Q: The target is an alpha/beta fold hydrolase from Hyphomicrobiales, possibly a single domain of it: MMDKRTYVLVHGAWHGGWCWNRVADRLAAAGHRVFTPTQTGLGERKHLLSAAITPDTFIDDIVNVIDAEELDGVILVGHSFGGRSIAGVADRMPERLRRLVFLDAGLPESGKSNFEQLAPEVRDARIKAAQDFSGGLSMPPPKAAAFGVTDPADAAWLERRLTPHPFATYSLPLVLKNPIANGVPATYIRCVAPAYPNTAKSAEYAHSRADWQYLEIRTGHDAMVTAPAGLAEMLLAVG

The starting binder is a nanobody: EVQLVESGGGVVQPGGSLRLSCVASRIIFRLSAMAWYRQTPGNQRDWLATINNVGSTKYADSVKGRFTVSRDNAKNTVYLQMNSLRPEDTALYYCRDFFNDYWGQGTLVTVSS

Modelled complex:
């Protein structure tokens, strides 16, 4: 029998803790504790969206959950942009973590913003969209197809819940004081059907690391929506 | 309970070879990252080599070119092939399930003339 574990599931850009519901239900049914925090200004906390939200704000959101709940041995999962958040948490409190899991995530380079790690045309398009949508406060959500969600019911479910994303989290740098993962065992799960271009370099980096676990899941970027059973099985296996 | 059992240690002359084995039970071995360490009395365990779930390997400079790590997922086994052994390779050798932080009991390698 598996030991009882604690999972903290961190959503990516435009999402919220709600995106994990199907995965969280499966992990909880297997007897584990599961937390699905919503980062400041997203999801059900969209009323808090402001220009003051930075990459460090997101890291604090997760650190504060771990501290307030007095969690140890945490399996910390970051989807997409959430990879920056969990990398920051590991930089600060590696002793609280059992495992980092990067789900089709971008891996931060210390001292660089997320924009600096995107293709110039993607960066410029996002800056323009933010300016047009909100005067630079936030970025409007992409359509569900951009996340590999093409089933009409799932796409509608997703699009009803996506919210604008705080611009400064993309434009301001994240500084890590330690090498990425900071000694915490790391797993990278890559979504491959279809592959997600914006995190492809990160997935390739993770694949090249002999000290990282590398897994692939045959679904699109929002695996927690399109393949929740398979993803939950992987998270149980690495736990 | 998870068990990692090393074997293949023994006494060998300088320049000789040994192959260590580590059999894992009660883990999902095909997903594991397995590592080899060694320890001399009074010292910390020294990392030697790692092989991850997709077969990627990394070696400490001190053993690169002389030691080879490999795995057989059908047998739940990781190996350390040690060639061109030197007296300073004398140590207790451990395997580790790197991701789950389980350790074996160790197997002794003595290199002496």

How does it sit on the target?

A: The model cannot place it with any confidence. Every structure and binding outcome here is computed, not measured. Residues are numbered sequentially along each chain, not by an antibody scheme. Each edit is made on the template, the best design so far, and compared with it.

Q: What does Y102V do in the binder's CDR3?

A: The design is expected to be a weaker binder, so Y102 stays. A small branched side chain replaces an aromatic ring, but neither version has a reliable pose, and no contact explains the difference.

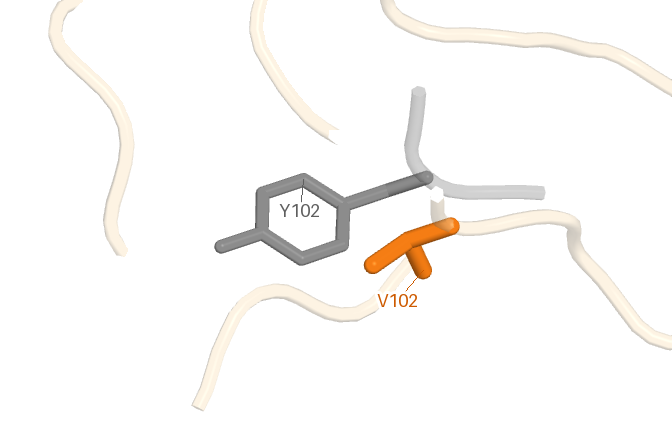
Y102V, with no target residue near enough to draw; close-ups show the old side chain in gray, the new one in orange and target residues in blue. In every panel, a dashed line is a polar contact in that particular model; a bond that most other predictions lack is treated as absent in the text.

Q: And N52A, in CDR2?

A: It is less likely to bind, by the model. Alanine removes an amide that can form hydrogen bonds, though with both placements uncertain, no lost partner can be named. The template is unchanged.

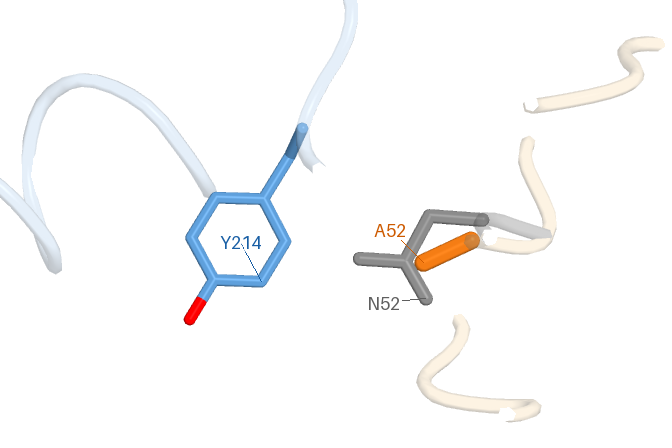
N52A near target Y214, with the old binder overlaid on the new pose.

Q: What about N53L, next door?

A: A weaker binder is expected, and the edit is dropped. Leucine is about the size of asparagine but nonpolar. There is still no dependable pose to show why that matters.

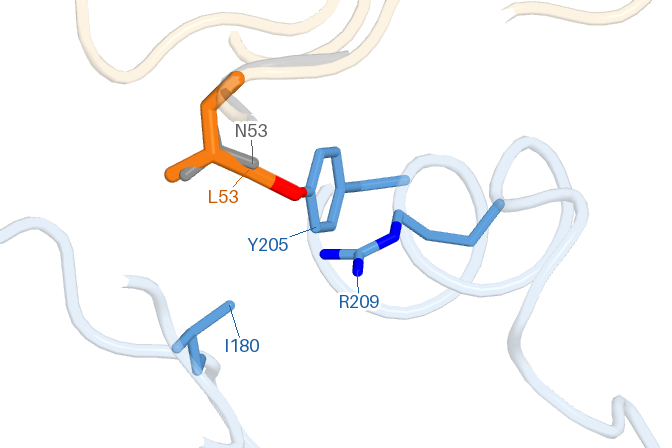
N53L near target I180, Y205 and R209, with the old binder overlaid on the new pose.

Q: How does S56A fare, further along CDR2?

A: It is about as likely to bind as the template, by the model. The placement remains uncertain with or without the hydroxyl, and serine is kept.

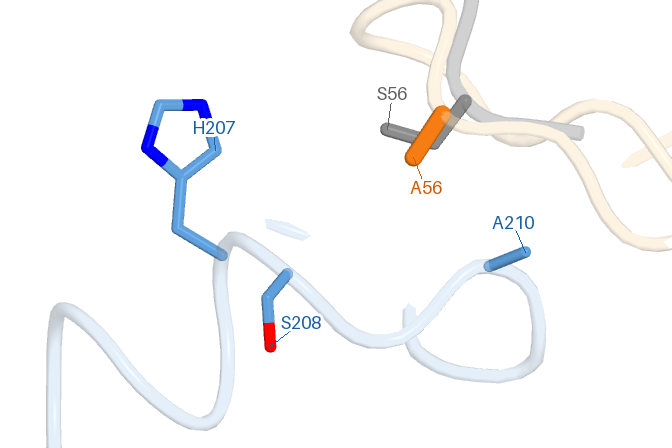
S56A with target H207, S208 and A210.

Q: What happens with A33V, in CDR1?

A: This design is expected to be a much stronger binder and becomes the template. It has a confident pose, with V33 resting against target D211 and Q213, where a loop runs into a strand. Valine's two extra methyl groups plausibly fill space that alanine leaves open, seating the nanobody so that its other loops can engage.

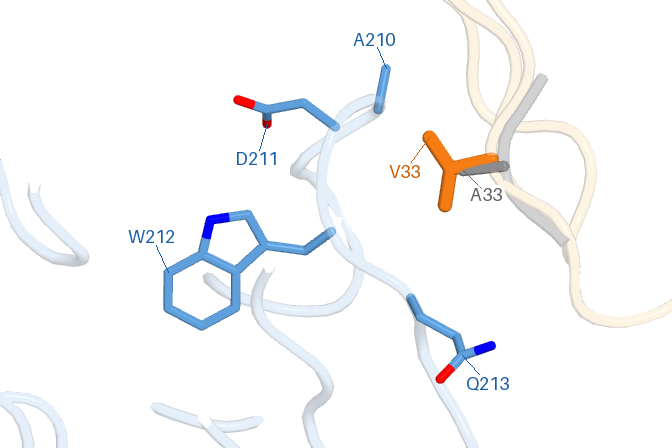
A33V with target A210, D211, W212 and Q213.

Q: With V33 in place, what does N52Y do in CDR2?

A: It makes the design far less likely to bind, by the model. In the template, binder N52 hydrogen-bonds to the backbone of target R209 and W212 and lies against A210. With tyrosine, no convincing pose remains. A compact amide seems to suit this loop's backbone, whereas a large ring probably cannot fit or make the same bonds. N52 stays.

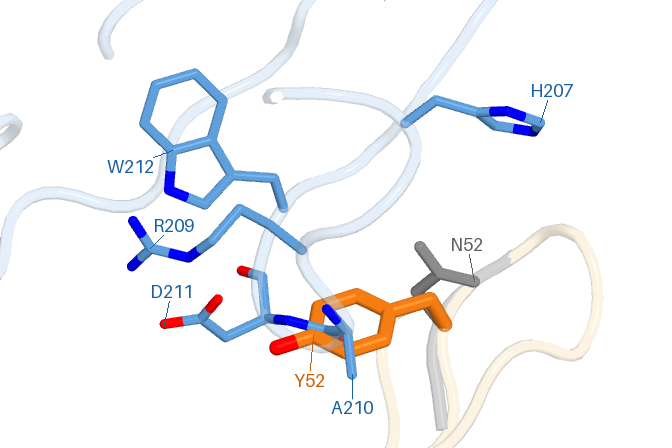
N52Y overlaid on the template's pose, with target H207, R209, A210, D211 and W212.

Q: And N53L on this template?

A: The expectation is a much weaker binder, so it is not kept. Binder N53 touches target Q213 and hydrogen-bonds to the backbone of Y214, in the strand. Leucine's side chain cannot make that bond, which may be why the model no longer settles on a placement.

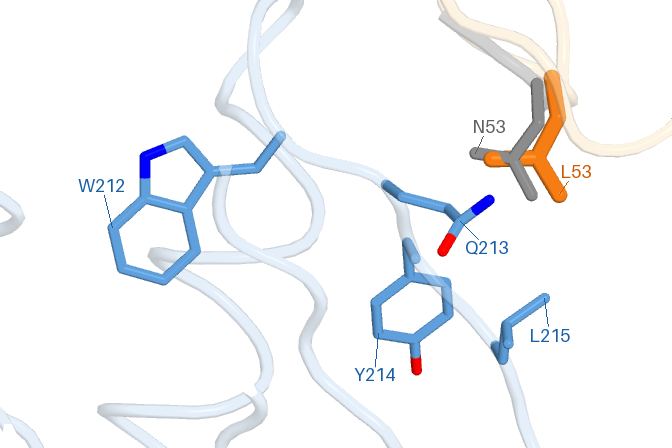
N53L overlaid on the template's pose, with target W212, Q213, Y214 and L215.

Q: What comes of F99R, in the binder's CDR3?

A: By the model, it is far less likely to bind. Binder F99 nestles against target R99, P185, A186 and Q213, and its backbone hydrogen-bonds to that target arginine. The edited design has no reliable pose. Trading a flat ring for a long, flexible side chain probably spoils the fit, and its positive charge may be repelled by target R99. The template keeps phenylalanine.

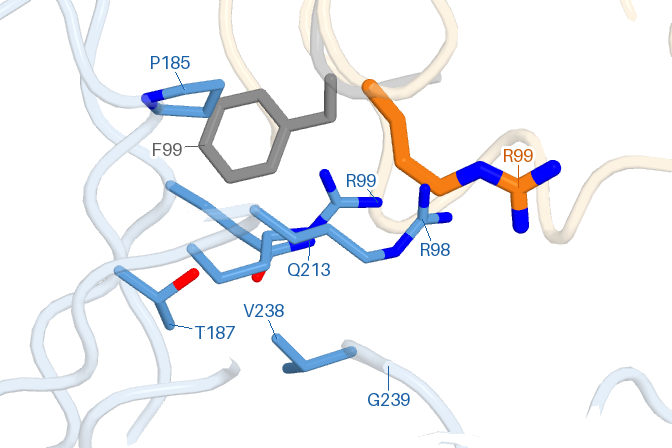
Binder F99R overlaid on the template's pose, with target R98, R99, P185 and Q213.

Q: What about F99V?

A: It too is expected to be a much weaker binder and is set aside. Valine still touches target Q213 but loses the contacts with R99, P185 and A186, along with the backbone hydrogen bond. Being hydrophobic is apparently not enough here; valine seems too short to span the patch.

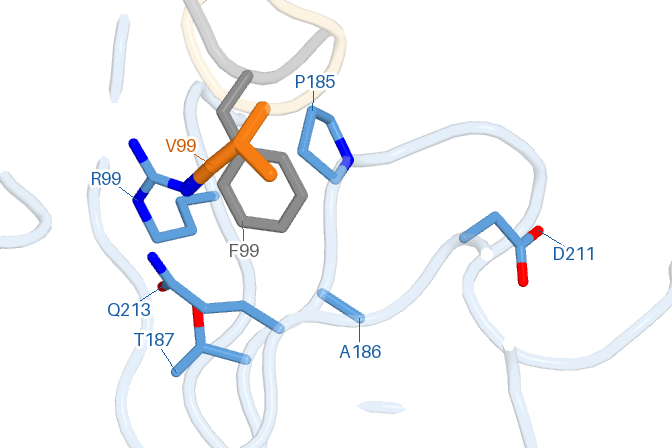
Binder F99V with target R99, P185, A186 and Q213.

Q: How does S56A compare on the current template?

A: It is expected to bind about equally well, and serine stays. Binder S56 hydrogen-bonds to the backbone of target H207, in a helix, and touches A210. Alanine keeps only the A210 contact, which suggests that this hydrogen bond contributes little, perhaps because water can satisfy the same groups.

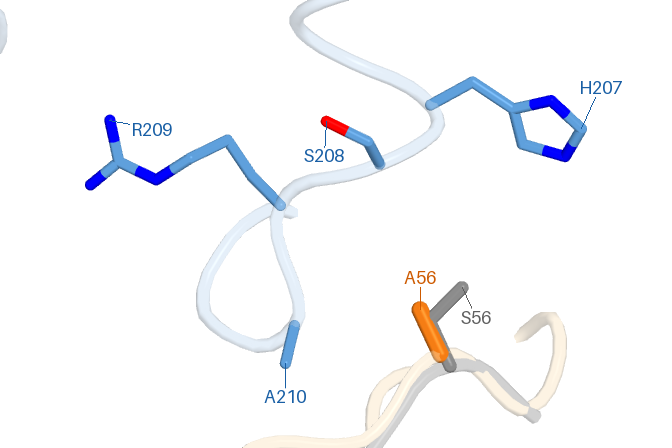
S56A with target H207, S208, R209 and A210.

Q: What does F98L do in CDR3?

A: The design is more likely to bind, by the model, and is the new template. Binder F98 leans on target P185, while L98 has no consistent target contact. The neighboring binder F99, however, now also reaches target W212. The benefit may be indirect, with the smaller side chain giving its neighbor room to settle.

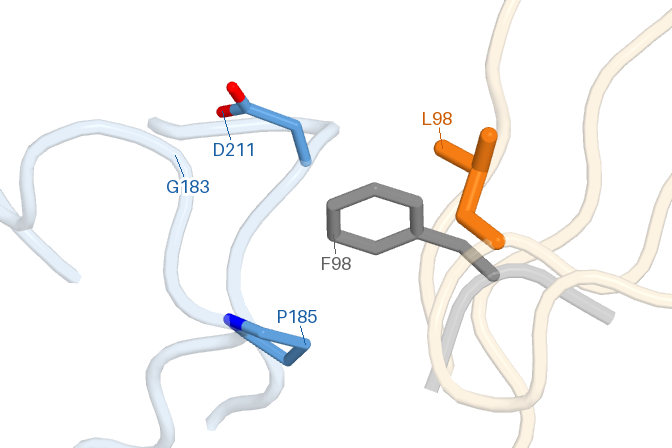
Binder F98L with target G183, P185 and D211.

Q: And F99H, on the template carrying V33 and L98?

A: A stronger binder is expected, and the edit is carried forward. Like phenylalanine, histidine lies against target R99, P185 and W212, though it gives up A186 and Q213. In place of the old backbone hydrogen bond, its side chain bonds to target R99 and to the backbone of D211. A ring with polar nitrogens appears to suit this partly polar patch, preserving flat packing while adding hydrogen bonds.

Other contacts adjust too. Binder N52 gains a backbone-to-backbone hydrogen bond with target A210, binder V54 meets H207, and binder L98 meets D211. Binder S56 leaves target A210, and binder N100 loses a hydrogen bond to target R99. The gain may therefore not come from histidine's own contacts alone.

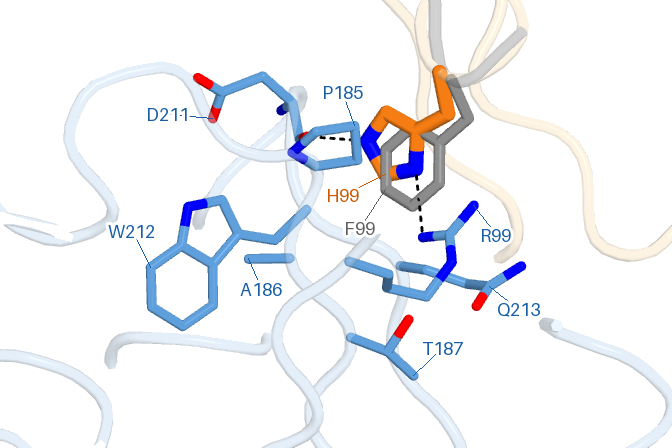
Binder F99H with target R99, P185, D211, W212 and Q213.

Q: Back in CDR1, what is the effect of V33N?

A: The design is far less likely to bind, by the model, so valine stays. Asparagine still touches target Q213 and adds a hydrogen bond to the backbone of Y214, but it loses D211 and the pose shifts. Binder R30 gains a salt bridge with target E233, and binder L31 now rests on E233 and M234.

Meanwhile, binder L31 loses its backbone hydrogen bond to target Q213, binder T50 leaves A210, and binder N52 loses its bond to the backbone of R209. The new contacts apparently do not compensate. Valine's nonpolar, branched shape seems to hold the nanobody in register better than either alanine or an amide.

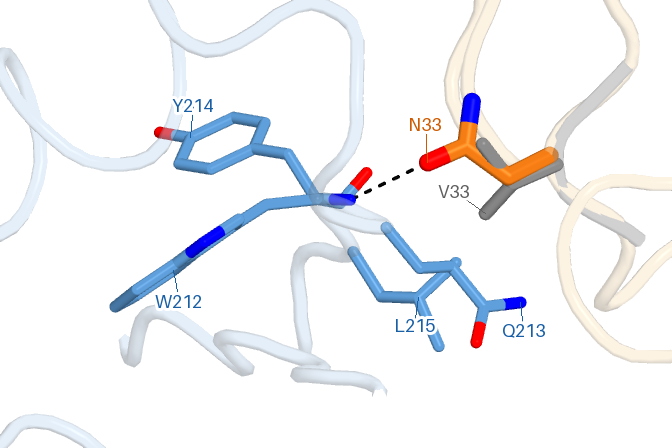
V33N with target W212, Q213, Y214 and L215, with the old binder overlaid on the new pose.

Q: What about N53Y, in CDR2?

A: It is expected to be a much weaker binder and is not adopted. The template's N53 touches target Q213 and bonds to the Y214 backbone, whereas the tyrosine design cannot be placed confidently. Together with leucine, this suggests a need for a short polar group: tyrosine has a hydroxyl, but probably holds it too far out.

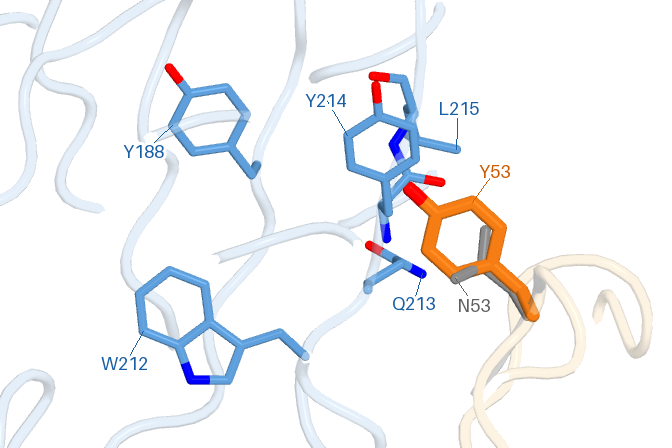
N53Y overlaid on the template's pose, with target Y188, W212, Q213, Y214 and L215.

Q: Which design is best overall?

A: The one carrying A33V/F98L/F99H, which has a confident modelled interface and is expected to be a much stronger binder than the start: EVQLVESGGGVVQPGGSLRLSCVASRIIFRLSVMAWYRQTPGNQRDWLATINNVGSTKYADSVKGRFTVSRDNAKNTVYLQMNSLRPEDTALYYCRDLHNDYWGQGTLVTVSS

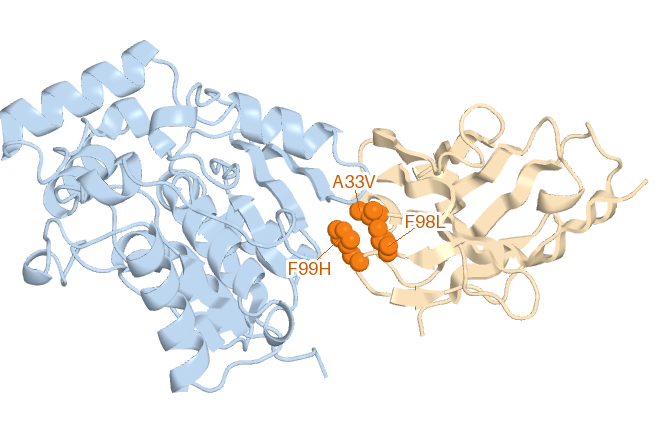
The final complex, with the target in pale blue, the binder in pale orange and side chains that differ from the start as orange spheres.

Q: What does this target want from a binder?

A: The predictions favor a binder that follows the target's helix, loop and strand from H207 to Y214 and also reaches target R99 and P185. At binder position 33, they favor a compact, nonpolar valine against D211 and Q213. At 52 and 53, they favor asparagines that hydrogen-bond to the target backbone. At 99, they favor a flat ring, with histidine ahead of phenylalanine when leucine sits beside it. At 98, leucine is preferred to the bulkier phenylalanine.

Binder L31, T50 and V54 also line the modelled interface, though no edit tests them, and position 56 tolerates serine or alanine. The predictions argue against alanine or asparagine at 33, alanine or tyrosine at 52, leucine or tyrosine at 53, and arginine or valine at 99. Valine at 102 is also disfavored, although only in a design whose pose is uncertain.